# A helical minibinder against a Pseudomonadota minor capsid protein

The binder covers a surface of this minor capsid protein made up of exposed strands, their neighbouring loops and a short stretch of helix. It is a 63-residue minibinder that meets this surface with two helices. All structures and binding outcomes here are computed predictions; none has been measured.

Target sequence: MDLKPLIDKLAADGFGTFGADLFIFQMPPSPRQAILLRERLQGTPINHELPGYYRTIFQMVVRHASYLDGMALAKQVSAALEVNQEGTVIGPLTFNFIRPQTEPVGFPVSEGNLIEFSVFFDVCFTV

Starting binder: SRNLTPEEREELYDEMMMGVGRLLMVIILAKADPDGELSPEDFAELVRMQDEARREVEEWLNQ

Structure prediction before any mutation:
């Protein structure tokens, strides 16, 4: 799945700027506060028994120095990505849903004493 | 190693590490001061615990 439409939505919602503090695939070492969306190795599987419907997973990572502020930001980004209404259009994609699998989970990173907050999303979309 | 595709291995790794992260959050909340800050010593201990748990997860996946 192309993640750029979701990044553009986050930018429009005021979470940052693509290439500065919003990223796809990987985050650079700076800035210390950043948001990453990345696809997993499965990609977007094709189910020939359900043509026109695609199910996949993507990961959101929020990097932050503060546990409390980072958790709050991760919850806000997760809520901004969530789609609960079938037929929601974001860029060229039409989503049946985007659902977080869990609340954000913080992972300490030894370099720079940062915390990476992770959420995996279940996604269903049509083309 | 287990008979897993790279995609299956990644999915299992992610699920197991999310579980580790949830357990570590309980410890973070127990050790954090009222402002949610951790001492540098507590932060370093949490990183060591996470690295140990990751090693165990990787060993299990490579059986």

Each mutant is built on the current lead, the best design so far, and compared with it. Edits are always in the binder.

## Helix 1 along the strands and Y67

When introduced into the starting binder, M18L+L29M impairs predicted binding. Binder M18 lies among target V105, F107, S118 and F120, while L29 rests against target Y67. The mutant has no reliable pose. Branched leucine may fit the strands less well than flexible methionine, but either edit could be responsible.

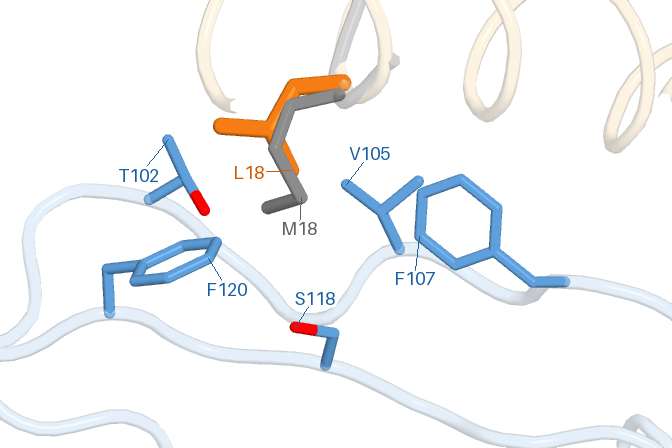
M18L beside target V105, F107, S118 and F120, with the old side chain gray, the new one orange and target residues blue. These views use one predicted model apiece and draw its polar contacts as dashes; the text goes by what most predictions agree on, which may be fewer bonds.

If I28V is made, the current lead is expected to remain the better binder. I28 leans on target Y67, and the mutant cannot be placed with confidence. Valine is one carbon smaller, so it probably covers the ring less fully.

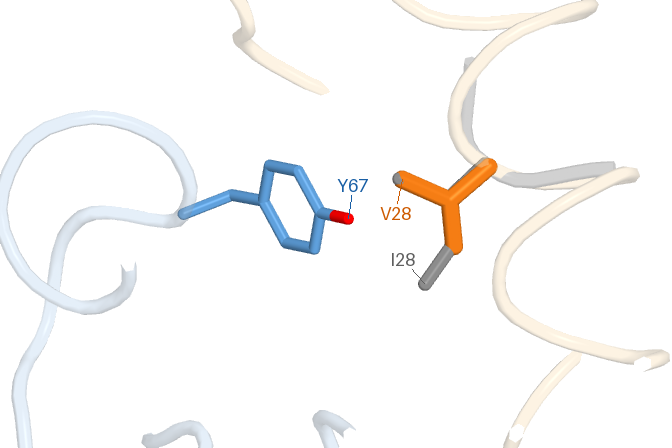
I28V beside target Y67.

Modelling places G21P+L46M far below the current lead, with no dependable pose. Binder G21 grazes target V105, G106 and F107, and L46 on helix 2 grazes target P108. Proline in mid-helix breaks backbone hydrogen bonding, making it the likelier cause.

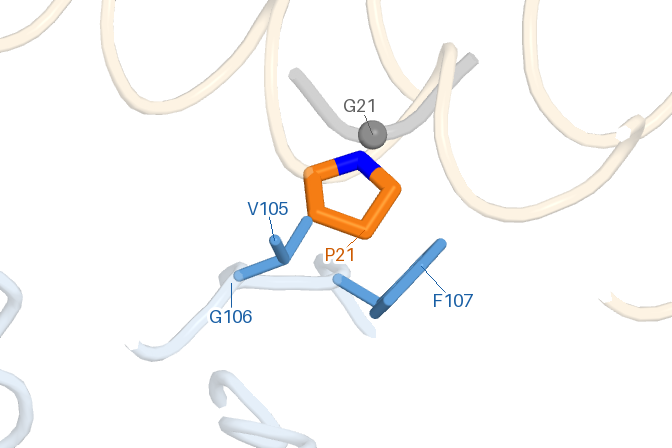
G21P laid onto the current lead's pose, beside target V105, G106 and F107.

## Helix 1 from the R40 loop to Y67

The binder with E10Q+R22G is a weaker predicted hit than the current lead. E10 lies against target R40 and L41, forming a salt bridge with R40 and a hydrogen bond to the L41 backbone; R22 touches target V105. The mutant's pose is uncertain. Glutamine gives up the charge and glycine tends to loosen a helix, so both may contribute.

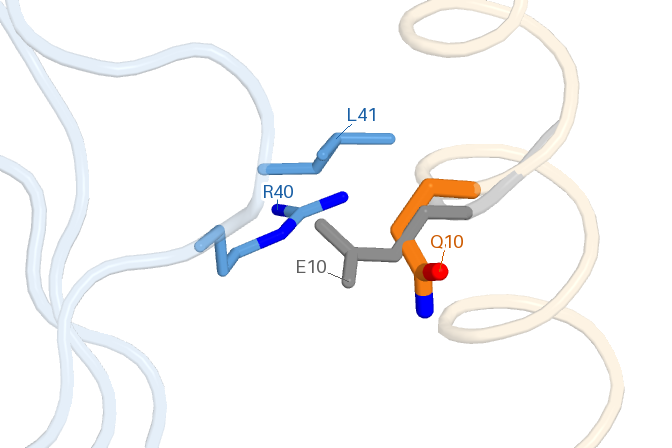
E10Q beside target R40 and L41.

With P6D, predicted affinity falls. Binder P6 only brushes target L41, and no firm pose emerges for the mutant. So marginal a contact does not explain the loss.

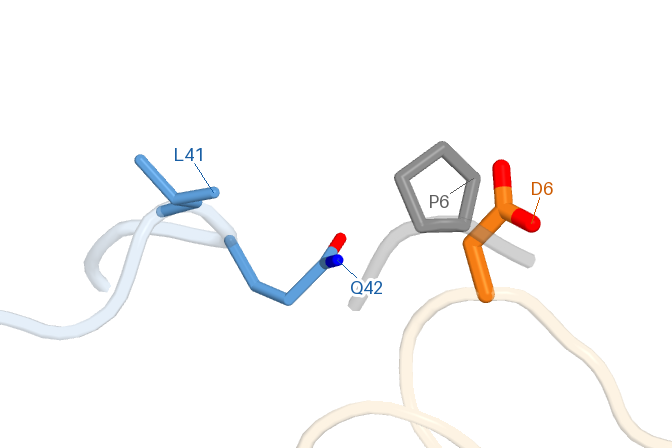
P6D beside target L41 and Q42.

Introducing M17F+L29K severely impairs modelled binding and leaves the pose unresolved. Binder M17 makes glancing contact with target F107, and L29 sits against target Y67. A rigid ring may crowd the first site, or lysine may suit the second poorly.

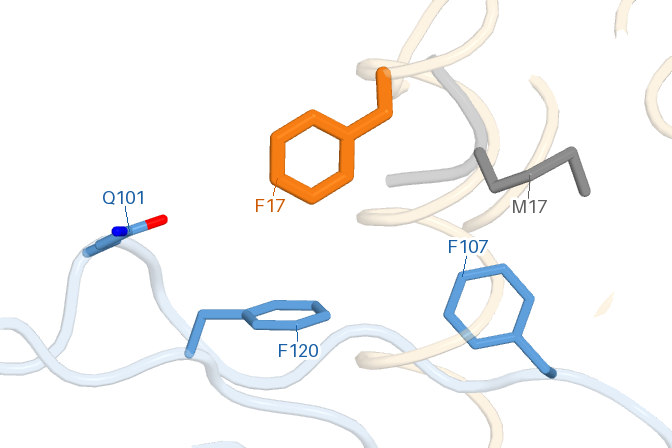
M17F laid onto the current lead's pose, beside target Q101, F107 and F120.

If G21D+L29Y goes ahead, the current lead is predicted to remain the better binder by far. No reliable pose is found. Aspartate puts a charge where glycine skims target V105, G106 and F107, and tyrosine adds bulk beside target Y67. Both replacements of G21 are consistent with a site that has little room, though neither is tested alone.

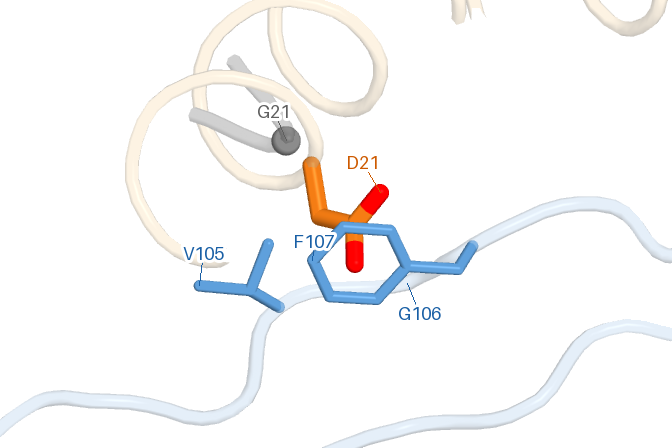
G21D laid onto the current lead's pose, beside target V105, G106 and F107.

E10K+E37L ranks far below the current lead in predicted binding, without a settled pose. Binder E37, in the loop between the helices, has no steady target contact. Lysine at position 10 replaces the salt-bridge partner of target R40 with a like charge, a plausible source of repulsion.

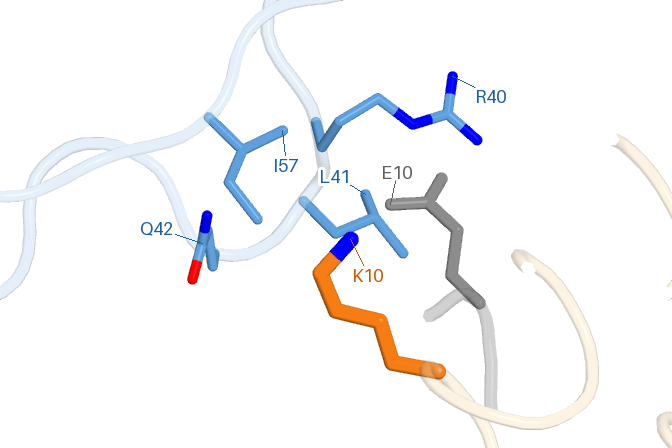
E10K laid onto the current lead's pose, beside target R40, L41, Q42 and I57.

The binder with E10K+Q50M is a much weaker predicted hit, and its placement is also uncertain. Besides the charge reversal, it loses the amide of Q50, which lies against target F107 and P108 and hydrogen-bonds to the P108 backbone. Methionine cannot replace that bond. The shared E10K is a likely contributor to both losses.

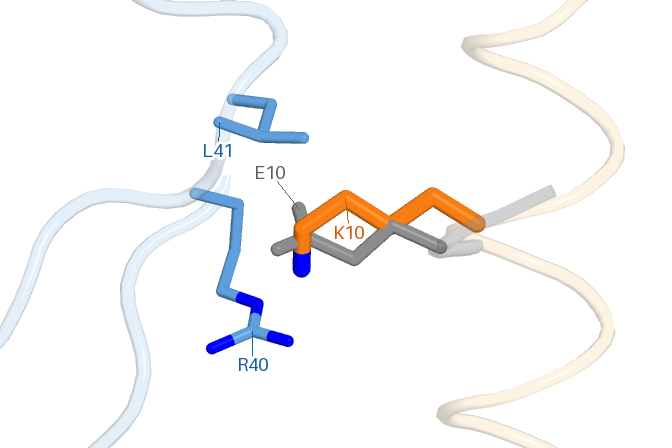
E10K laid onto the current lead's pose, beside target R40 and L41.

## Helix 2 and the N113 loop

With F43N, predicted affinity rises sharply. The phenylalanine lies against target P108, V109, N113, L114 and I115. Asparagine instead hydrogen-bonds to the backbone of target S110 and L114 and to N113, which it also rests against. The binder's loop engages too: E37 meets target A65 and S66, and L38 forms a backbone hydrogen bond to target N113. A small amide apparently satisfies polar groups that the ring only covers. This mutant becomes the current lead.

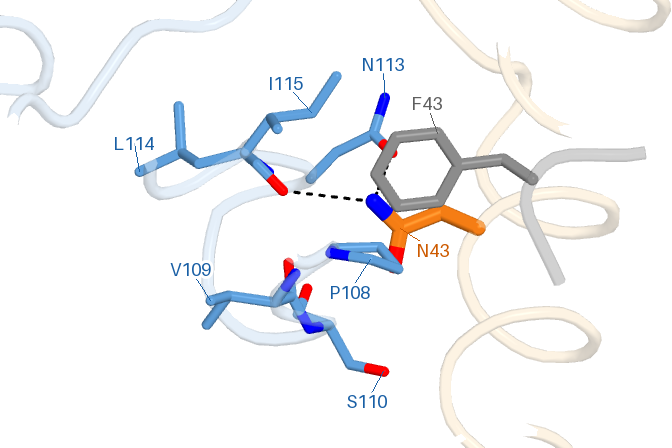
F43N beside target P108, V109, S110, N113, L114 and I115.

## The Y67 helix and neighbouring loops

When introduced into this lead, M25Q+D35N improves predicted binding. Glutamine keeps the contacts of M25 with target Y67 and V105, and adds a hydrogen bond to the target G106 backbone. N35 retains the backbone hydrogen bond that D35 makes to target S66. Elsewhere, binder E10 gains a bond to the target Q42 backbone and binder E11 reaches target R40. The new bond from Q25 may help, although the edits are not separated. Both are carried forward.

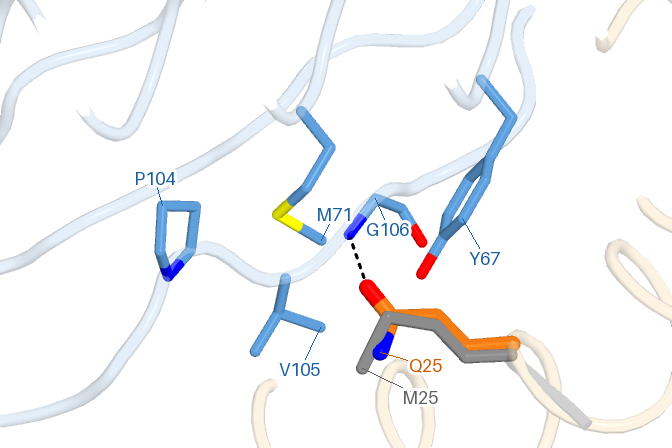
M25Q beside target Y67, M71, P104, V105 and G106.

If E10S+N43R is adopted, the current lead is expected to stay far ahead. In this lead, E10 touches target R40 and bonds to the backbone of L41 and Q42, while N43 bonds to target N113 and the backbone of V109, S110 and L114. The mutant has no trustworthy pose. Serine may be too short for the first site and arginine too long for the second.

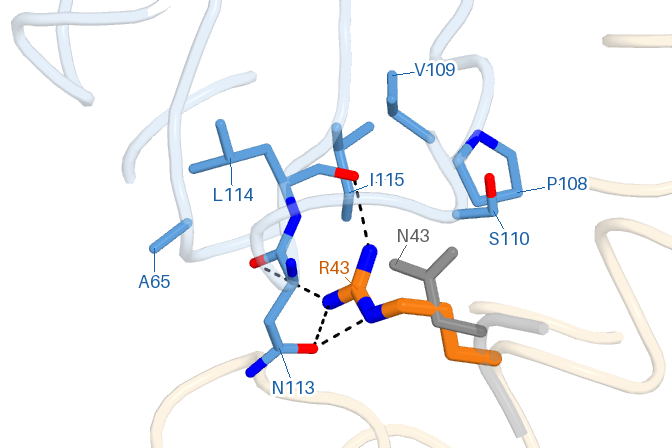
N43R beside target P108, V109, S110, N113, L114 and I115.

Modelling places L29E+A32L above the current lead. Glutamate keeps the contact of L29 with target Y67 and adds a hydrogen bond to it. A32 has no steady contact, whereas leucine reaches target Y67 and L68. Binder Q25 now hydrogen-bonds to Y67 instead of lying against it, and I28 and L38 meet target P108, while the recent gains at E10 and E11 disappear. Tyrosine offers both a hydroxyl and a nonpolar ring, which may explain why this mixed pair suits it. Both edits enter the lead.

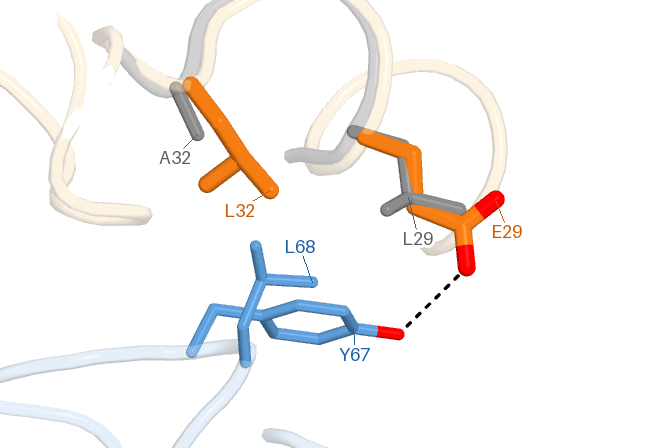
L29E and A32L beside target Y67 and L68.

## The central strands and P108

The binder with M18F+N43D is a far weaker predicted hit and cannot be positioned reliably. Like leucine, phenylalanine may fit target V105, F107, S118 and F120 less well than methionine. Aspartate matches asparagine in size but cannot donate hydrogen bonds, which may disrupt the network with target S110, N113 and L114.

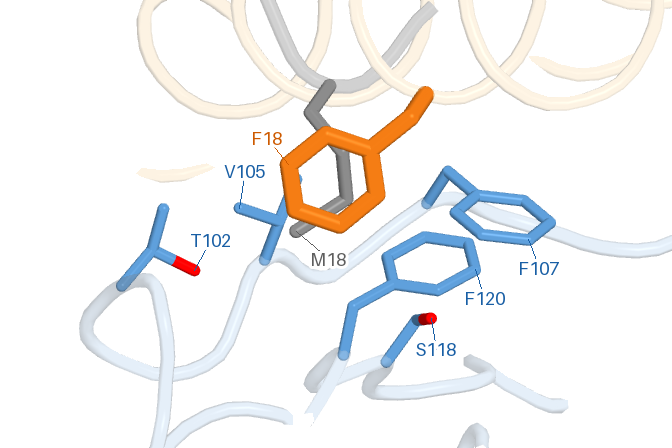
M18F beside target T102, V105, F107, S118 and F120.

With L38F+L46I, predicted affinity drops steeply. Both positions still touch target P108, and F38 reaches target I115, but the backbone bond from position 38 to target N113 is lost. Binder N43 also loses its bonds to the backbone of target S110 and L114. The larger ring may push this polar site out of alignment.

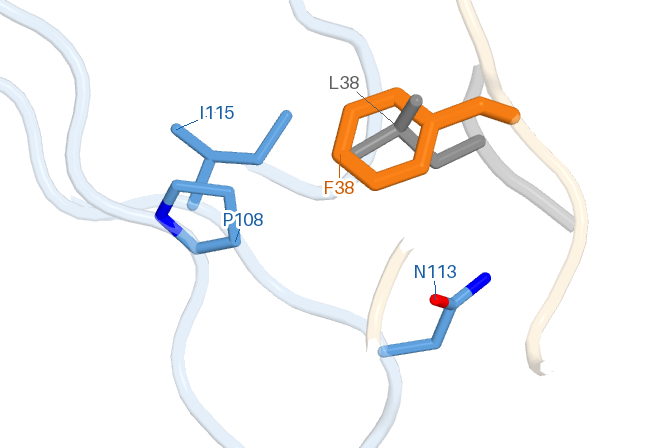
L38F beside target P108, N113 and I115.

Introducing L32Y+V47I greatly impairs predicted binding. Tyrosine loses the hold of L32 on target Y67 and L68, while isoleucine keeps the contacts of V47 with target P108, V109 and S110. Binder I28 and L38 leave P108, and N43 loses its bond to the S110 backbone. Either larger side chain could be shifting the binder.

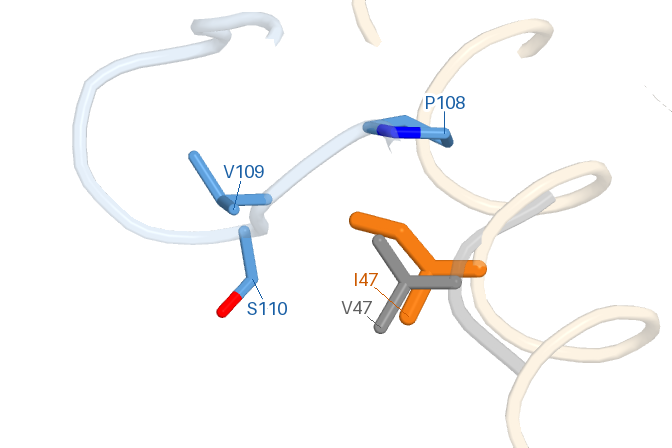
V47I beside target P108, V109 and S110.

## What the target wants

The best design carries M25Q+L29E+A32L+D35N+F43N. It is predicted to bind far better than the starting binder, with a confidently modelled interface.

Final binder: SRNLTPEEREELYDEMMMGVGRLLQVIIEAKLDPNGELSPEDNAELVRMQDEARREVEEWLNQ

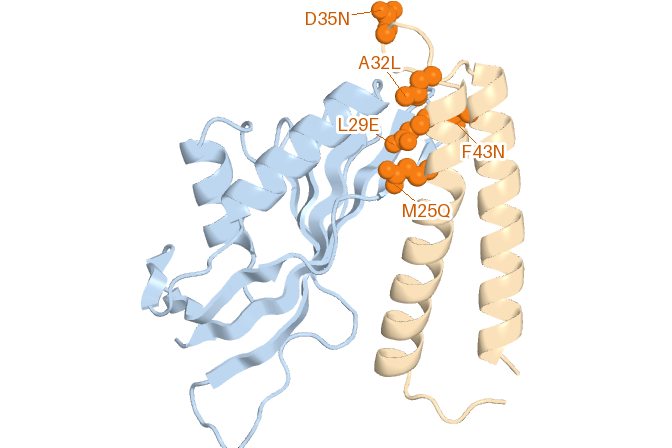
The final complex, with the target pale blue, the binder pale orange and side chains that differ from the start as orange spheres.

The predictions most clearly favor a small, neutral amide at binder position 43, bonding to target N113 and the nearby backbone. Around target Y67 and L68, they favor polar partners at 25 and 29 together with aliphatic side chains at 28 and 32, where isoleucine does better than valine at 28.

They also favor keeping acidic E10 and D14 opposite target R40, flexible M18 on the strands, and L38, L46, V47 and Q50 around target P108. Changes to avoid include lysine at 10, proline or aspartate at 21, larger or charged residues at 43, and aromatic rings at 18, 32 or 38. These cautions rest mostly on paired edits, so the share of each position remains an inference.